Scientist: A serine in a loop just ahead of a helix draws several hydrogen bonds from our antibody Fv. It belongs to the target, a PadR transcription regulator N-terminal domain-containing protein, possibly shown here as a single domain.

The target: MTLNRKFFLGFIRIHILHKASQGEIYGVQMIKELENHGYEVSPGTMYPILHALEREGFLKSRKENVQGKIRKYYRITGKGQKILTESRKKVSELTREIMV

The starting design: VH: EVQLVESGGGLVQPGGSLRLSCAASGFTVSNYRIHWVRQAPGKGLEWVASIDPSSGDTSYADSVKGRFTISADTSKNTAYLQMNSLRAEDTAVYYCARGNSELEDVEYLGGFAYWGQGTLVTVSS VL: DIQMTQSPSSLSASVGDRVTITCRASQSILINVAWYQQKPGKAPKLLIYSDDNLQSGVPSRFSGSRSGTDFTLTISSLQPEDFATYYCQQQRLYTATFGQGTKVEIK

Predicted structure:
Amino acid sequence: MTLNRKFFLGFIRIHILHKASQGEIYGVQMIKELENHGYEVSPGTMYPILHALEREGFLKSRKENVQGKIRKYYRITGKGQKILTESRKKVSELTREIMV
Amino acid sequence: EVQLVESGGGLVQPGGSLRLSCAASGFTVSNYRIHWVRQAPGKGLEWVASIDPSSGDTSYADSVKGRFTISADTSKNTAYLQMNSLRAEDTAVYYCARGNSELEDVEYLGGFAYWGQGTLVTVSS
Amino acid sequence: DIQMTQSPSSLSASVGDRVTITCRASQSILINVAWYQQKPGKAPKLLIYSDDNLQSGVPSRFSGSRSGTDFTLTISSLQPEDFATYYCQQQRLYTATFGQGTKVEIK
């Protein structure tokens, strides 16, 4: 069980960067989208990942008041795009090795 | 000072109805999701329902779906729990609660930081 | 859908003891928990959120940890004011699930 958490968190980081490359994202959106891909991710897991990706320089956030709640929108950075591109190459290589 | 005050509890017969109120002070209720949690005598905590007053979005525990309705009146800074078709197993102290912050990150990190004192609902013949 | 199984249901301990309470989630290692203390006649008090973050104003003898779907609340040196019932809680966006509770009593 603990090993599975570390394993899936890596996939979740790639998912986040992918969605952020398509436009701004926010925590509630990502939780709902990951549920559609079979990941049951709590806010207590999602938000620390977003905070870490920003701290690492892969995402940058801005705040906006949405009907009285303060929402952070995240966009991908140049550094984030580079790591996403590298990750796609590794995923492609892994897929060829594992699926064949 | 953030405060939540429940009221409206009392004795009611099975099949009856009650409306509970959760009056908020020290914060704007529409900036937070408000939760109802109940505790039967000598038993543990059971989450009941929640509402986002700004959007009207609601969620319910399976044990109360179809019988309970959560609502809010932002002009009165108050949330409500309408309880219909009451059963003996609905006997409990009912609390309302909210999270730490209007910042979604902090509010959704888990946990209810603020609770009211509770109001007792007794469903008995 | 997620069930939280808390153990033990009760325990007896002495002042100064190290106390450990466990909560197990029925599924998904991507879920996080909070921990509450409740004394008779009072509302619950938040102790720990997001597995291991100490709530403001809570003594440092309280700590949280996880291993897979097993979540643990530890009191490093039990004090007289710590005799209470403790609950774990998992929170999703709009809903929550509590464990059954653990009563910590004087030995």

Colleague: Every structure and every effect on binding here is computed, not measured. H: and L: mark the binder's heavy and light chains, and residues without a prefix are the target's. Numbering runs sequentially along each chain, not by an antibody scheme.

Scientist: Could L:L93->A give the binder a tighter hold on the target?

Colleague: No, the predicted hold is looser. In CDR-L3, the leucine rests against V28, I31, K32 and P43, and the alanine mutant finds no reliable pose. A lone methyl group probably cannot cover that largely nonpolar patch. The starting design stays.

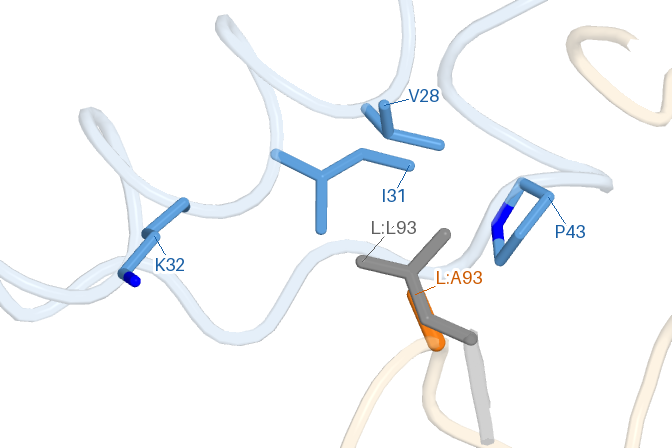
L:L93->A beside V28, I31, K32 and P43, with the old side chain gray, the new one orange and target residues blue. The close-ups each come from a single predicted structure, whose polar contacts are dashed; only those that persist from model to model count as bonds in the text.

Scientist: What does L:I29->E do to complex formation?

Colleague: It is predicted to favour it. This CDR-L1 isoleucine lies against N4, R5 and F8, with a backbone hydrogen bond to R5. Glutamate keeps that bond, adds one to R5's backbone, and trades F8 for T2 and L3. Nearby, the bonds to S42 rearrange and L:Q90 gains one to E40. A polar side chain may suit this mostly polar helix start better. The mutant becomes the best design so far.

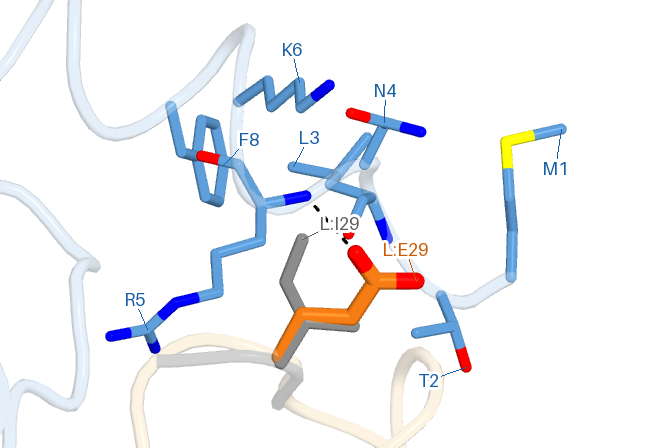
L:I29->E beside T2, L3, N4, R5 and F8.

Scientist: Tell me plainly whether H:V106->D helps or harms binding.

Colleague: It harms predicted binding severely, and no dependable complex emerges. This CDR-H3 valine has no steady contact with the target, so the contacts don't explain the drop. The valine stays.

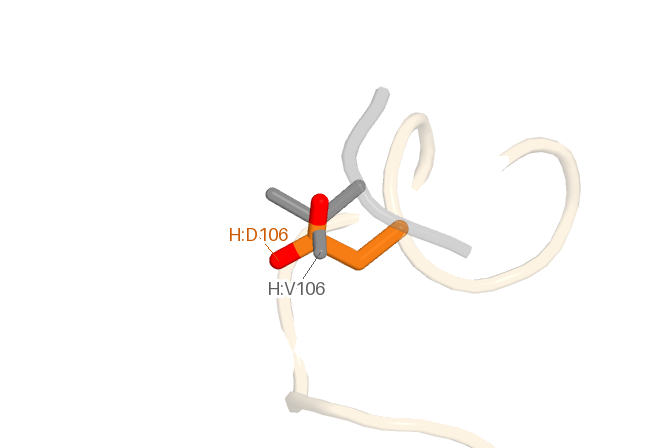
H:V106->D, with no target residue close enough to be drawn.

Scientist: Would the L:L30->H mutant bind less well than the best design so far?

Colleague: Yes, far less well in the prediction, with its placement uncertain. The CDR-L1 leucine nestles among F8, I12, Y39 and V41 while its backbone hydrogen-bonds to S42 and T45. A flat, polar ring probably fits that hydrophobic pocket poorly.

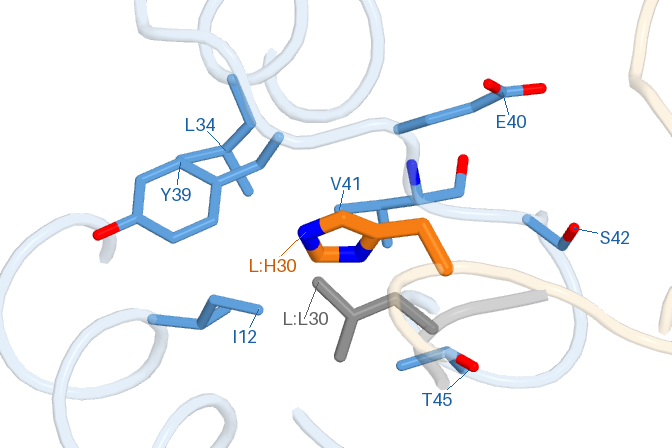
L:L30->H laid onto the earlier design's pose, near I12, Y39, V41, S42 and T45.

Scientist: Would L:L93->M leave the binder binding any differently?

Colleague: Yes, it is predicted to bind much more weakly. Leucine now touches V28, I31 and P43, whereas the methionine mutant has no convincing pose. Methionine is hydrophobic too, but longer and unbranched, so shape seems to matter here.

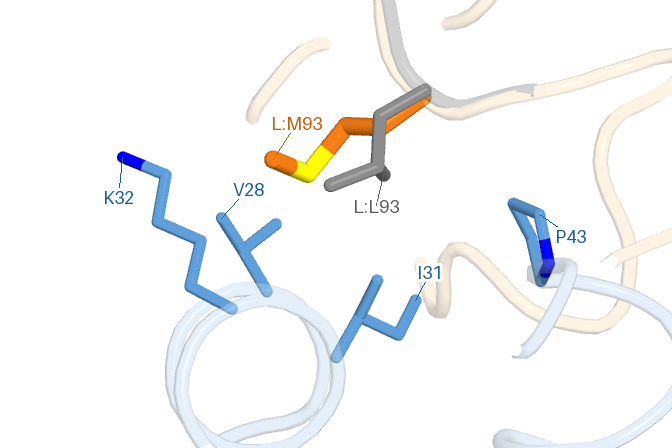
L:L93->M laid onto the earlier design's pose, near V28, I31, K32 and P43.

Scientist: Could L:Y94->G tighten the hold?

Colleague: No, the modelled hold is far looser, and the binder's position becomes unclear. The CDR-L3 tyrosine lies against K32 and hydrogen-bonds to it. Glycine has no side chain to do either, and may also make the loop floppier.

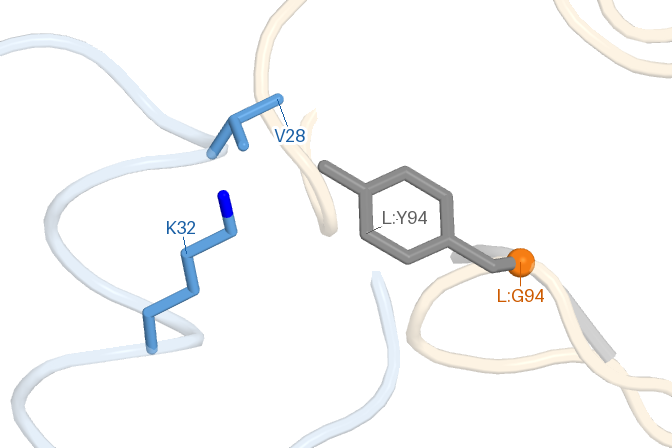
L:Y94->G laid onto the earlier design's pose, near V28 and K32.

Scientist: Predict the effect of L:L93->Y on complex formation.

Colleague: It is predicted to be strongly disfavoured. Leucine's packing on V28, I31 and P43 gives way to no trustworthy arrangement. The ring is probably too bulky, and with alanine and methionine also faring worse, the patch seems to call for leucine's size and branching.

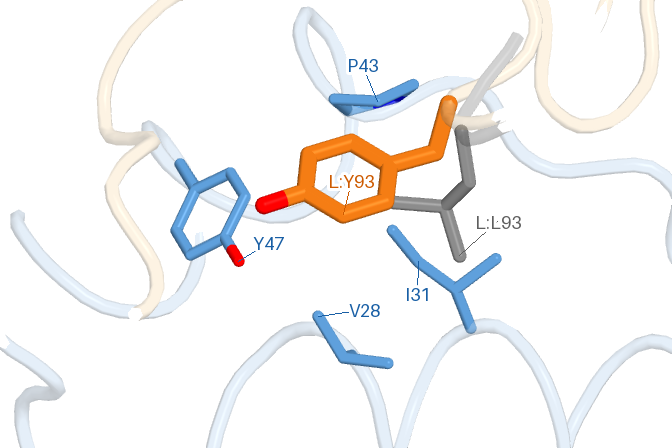
L:L93->Y laid onto the earlier design's pose, near V28, I31, P43 and Y47.

Scientist: Does L:L30->Y help or harm?

Colleague: It greatly harms predicted binding, and the mutant cannot be placed with confidence. Tyrosine may overfill leucine's pocket between F8, I12, Y39 and V41, which could also pull the backbone away from S42 and T45.

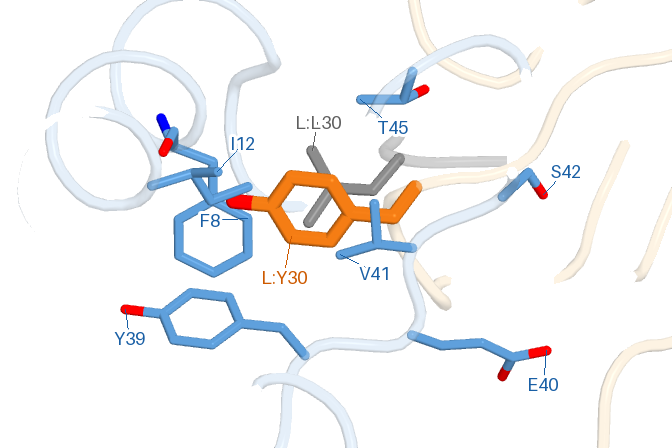
L:L30->Y laid onto the earlier design's pose, near F8, I12, Y39, V41, S42 and T45.

Scientist: Would the H:Y32->H mutant bind less well?

Colleague: No, it is expected to bind about as well. Either ring at this CDR-H1 position only grazes K69, so there is probably little to gain or lose. The substitution is not kept.

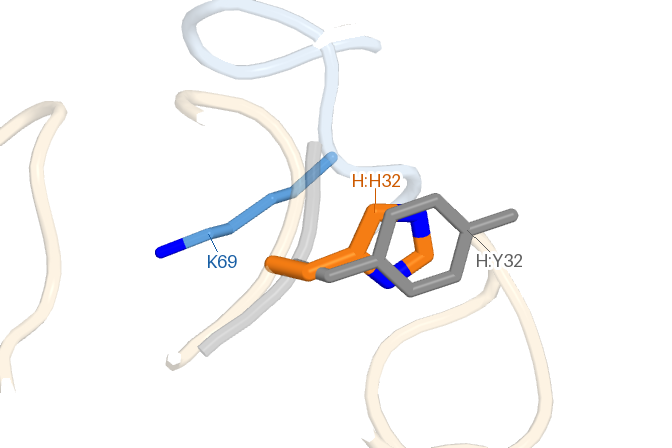
H:Y32->H beside K69.

Scientist: Would L:Q91->E change how the binder binds?

Colleague: Yes, it is predicted to bind more strongly. Both glutamine and glutamate at this CDR-L3 position hydrogen-bond to S42 through their backbone. Elsewhere, L:S28 gains contact with E40 and L:L30 with L9, while L:E29 leaves L3. The new charge has no evident target partner, so the benefit may be indirect, perhaps from how CDR-L1 settles. This is now the best design so far.

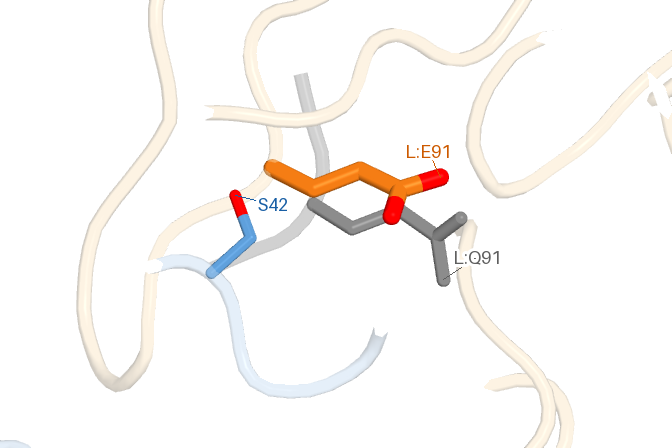
L:Q91->E beside S42.

Scientist: Could L:I31->S give a tighter hold?

Colleague: No, the computed hold is much looser. The CDR-L1 isoleucine leans on E40 and V41, and with serine no clear pose forms. A small polar side chain probably cannot replace that nonpolar surface against the target's loop.

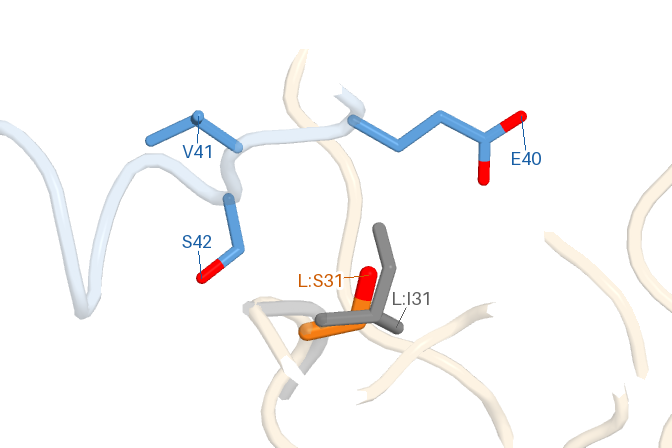
L:I31->S beside E40, V41 and S42.

Scientist: How does L:E29->Q affect complex formation?

Colleague: It is predicted to leave it essentially unaffected. Glutamine gives up glutamate's hydrogen bonds to T2 and to R5's backbone, but keeps the packing on N4 and R5 and its own backbone bond to R5. It also reaches F8, and the framework residue L:R66 comes against R5. Neither the negative charge nor those lost bonds seem essential, then. Glutamate stays.

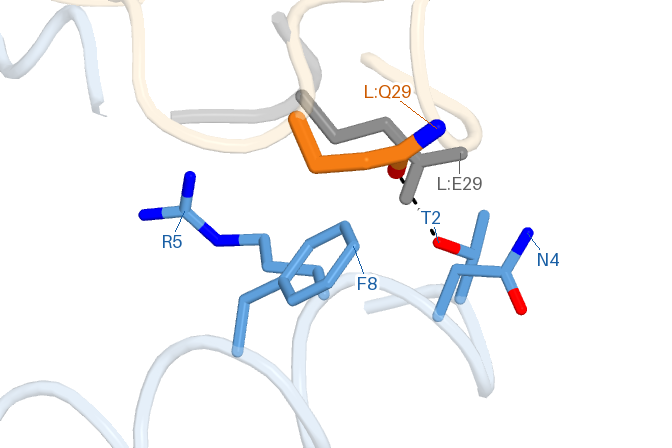
L:E29->Q beside T2, N4, R5 and F8.

Scientist: Plainly, does H:S54->N help or harm?

Colleague: Neither, really, going by the prediction. The CDR-H2 serine hydrogen-bonds to K69, while asparagine rests on Q67 instead. One modest contact seems to stand in for another, and serine is retained.

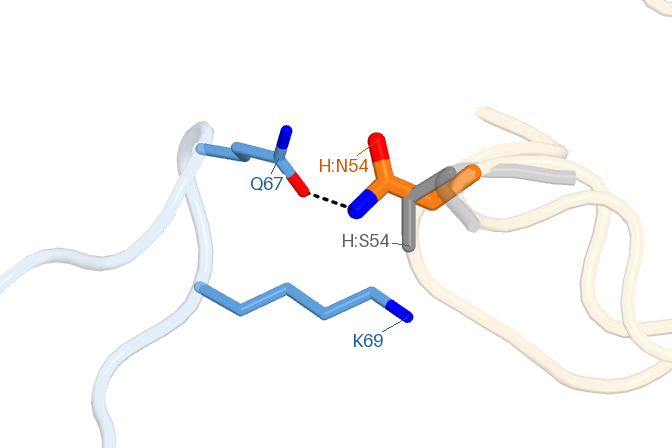
H:S54->N beside Q67 and K69.

Scientist: Would the L:N32->G mutant bind less well than the best design so far?

Colleague: Yes, it is predicted to bind far less well, with no credible pose. This CDR-L1 asparagine sits against S42 and G44. Its backbone hydrogen-bonds to S42, and its side chain to both the backbone and side chain of T45. An amide suits the exposed polar groups at the start of a helix, and losing it probably removes an anchor.

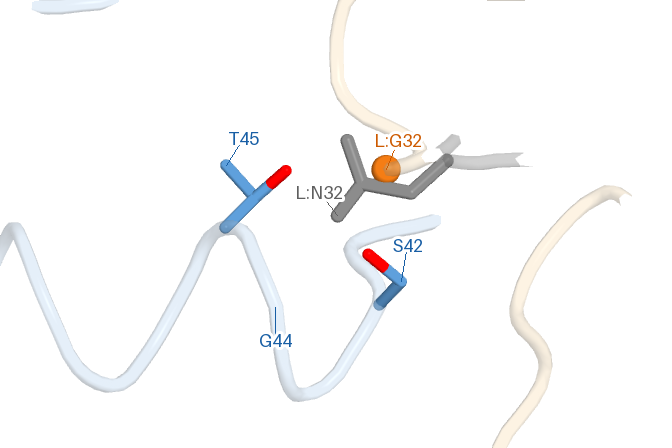
L:N32->G beside S42, G44 and T45.

Scientist: Would L:Y94->G make a difference now that L:E91 is in place?

Colleague: Yes, predicted binding is again much weaker, and the pose unresolved. In this design the tyrosine packs on K32 without the hydrogen bond, which suggests that the ring's packing, or its support of the loop, matters in itself.

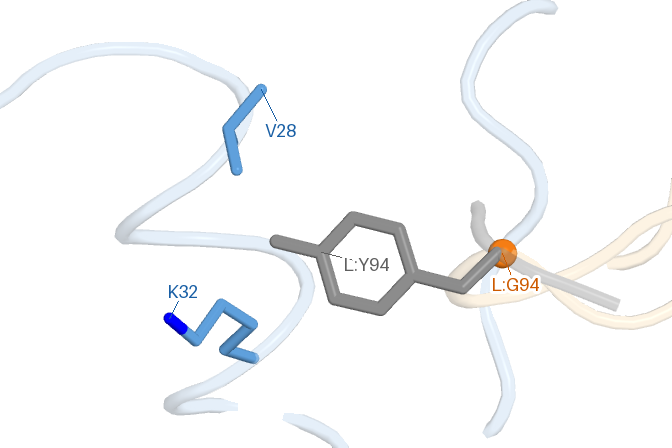
L:Y94->G laid onto the earlier design's pose, beside V28 and K32.

Scientist: Could L:I31->P strengthen the hold?

Colleague: No, the predicted hold is far looser, and the mutant has no well-defined placement. Like serine, proline probably cannot reproduce isoleucine's packing on E40 and V41. It also restricts the backbone between L:L30 and L:N32, both of which hydrogen-bond to S42.

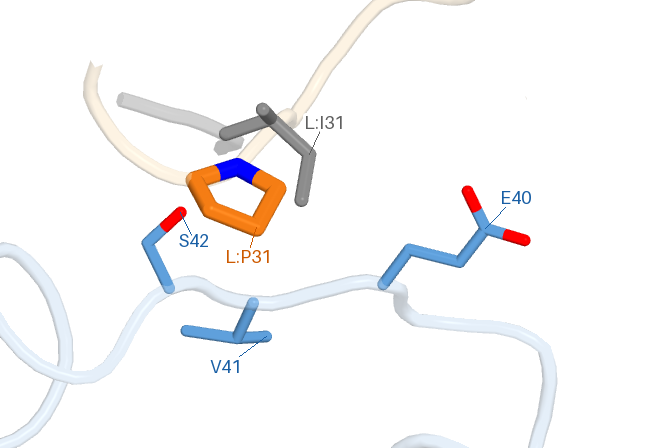
L:I31->P laid onto the earlier design's pose, near E40, V41 and S42.

Scientist: Predict what L:L30->I does to complex formation.

Colleague: It is predicted to be heavily disfavoured. Leucine here touches F8, L9, I12, Y39 and V41, yet its isomer yields no reliable complex. Isoleucine branches closer to the backbone, which may spoil the fit or disturb the bonds to S42 and T45. Together with histidine and tyrosine, that points to a pocket selective for shape.

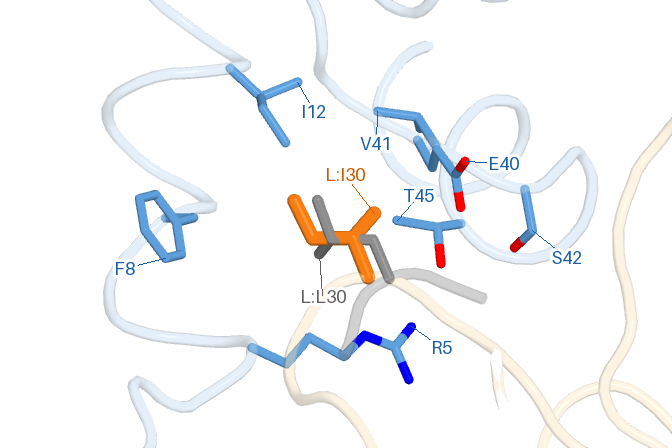
L:L30->I beside F8, I12, V41, S42 and T45.

Scientist: Tell me plainly whether H:V106->D helps or harms the current design.

Colleague: It helps predicted binding, and is kept. Valine only brushes H51 and K63, whereas aspartate forms a salt bridge with K63, a plausible source of the gain, although L:L30 loses its contact with L9. The same substitution fared far worse earlier, when the only difference was L:Q91 in place of L:E91. The contacts don't explain that reversal, so the gain may depend on context or reflect uncertainty in the prediction.

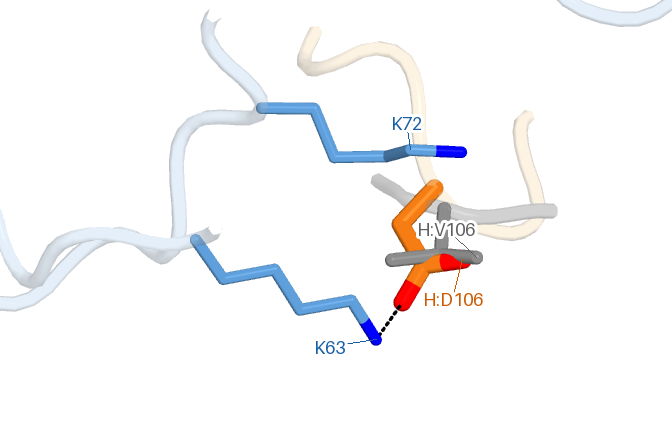
H:V106->D beside K63 and K72.

Scientist: Which design comes out best overall?

Colleague: The one carrying L:I29->E, L:Q91->E and H:V106->D. It is predicted to bind far better than the starting design, though its interface is modelled with only moderate confidence.

Its sequence: VH: EVQLVESGGGLVQPGGSLRLSCAASGFTVSNYRIHWVRQAPGKGLEWVASIDPSSGDTSYADSVKGRFTISADTSKNTAYLQMNSLRAEDTAVYYCARGNSELEDDEYLGGFAYWGQGTLVTVSS VL: DIQMTQSPSSLSASVGDRVTITCRASQSELINVAWYQQKPGKAPKLLIYSDDNLQSGVPSRFSGSRSGTDFTLTISSLQPEDFATYYCQQERLYTATFGQGTKVEIK

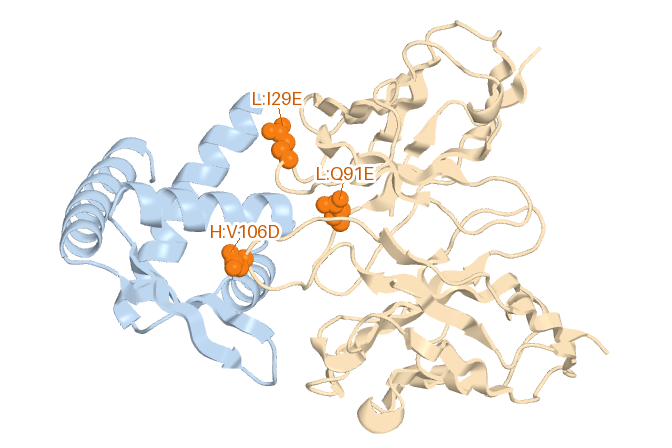
The whole final complex, with the target pale blue, the binder pale orange and the side chains that differ from the start as orange spheres.

Scientist: So what does this target want from a binder?

Colleague: The predictions favour a closely fitted light chain around the target's loop from Y39 to S42 and the helix that follows. They favour leucine at L:30, in the pocket of F8, I12, Y39 and V41, and leucine at L:93, against V28 and I31. Around these go isoleucine at L:31 on E40 and V41, asparagine at L:32 bonding to S42 and T45, and tyrosine at L:94 on K32. Position L:29 does well with a polar side chain, charged or neutral, and L:91 with glutamate.

On the heavy chain, the modelled interface pairs acids with the target's basic residues: H:D52 with K69, H:E104 with R71 and H:D106 with K63. Only the last is tested by substitution, and it is favoured only with L:E91 present. H:32 and H:54 each tolerate the one change tried.

The predictions argue against resizing or reshaping either leucine, even conservatively, against serine or proline at L:31, and against glycine at L:32 or L:94.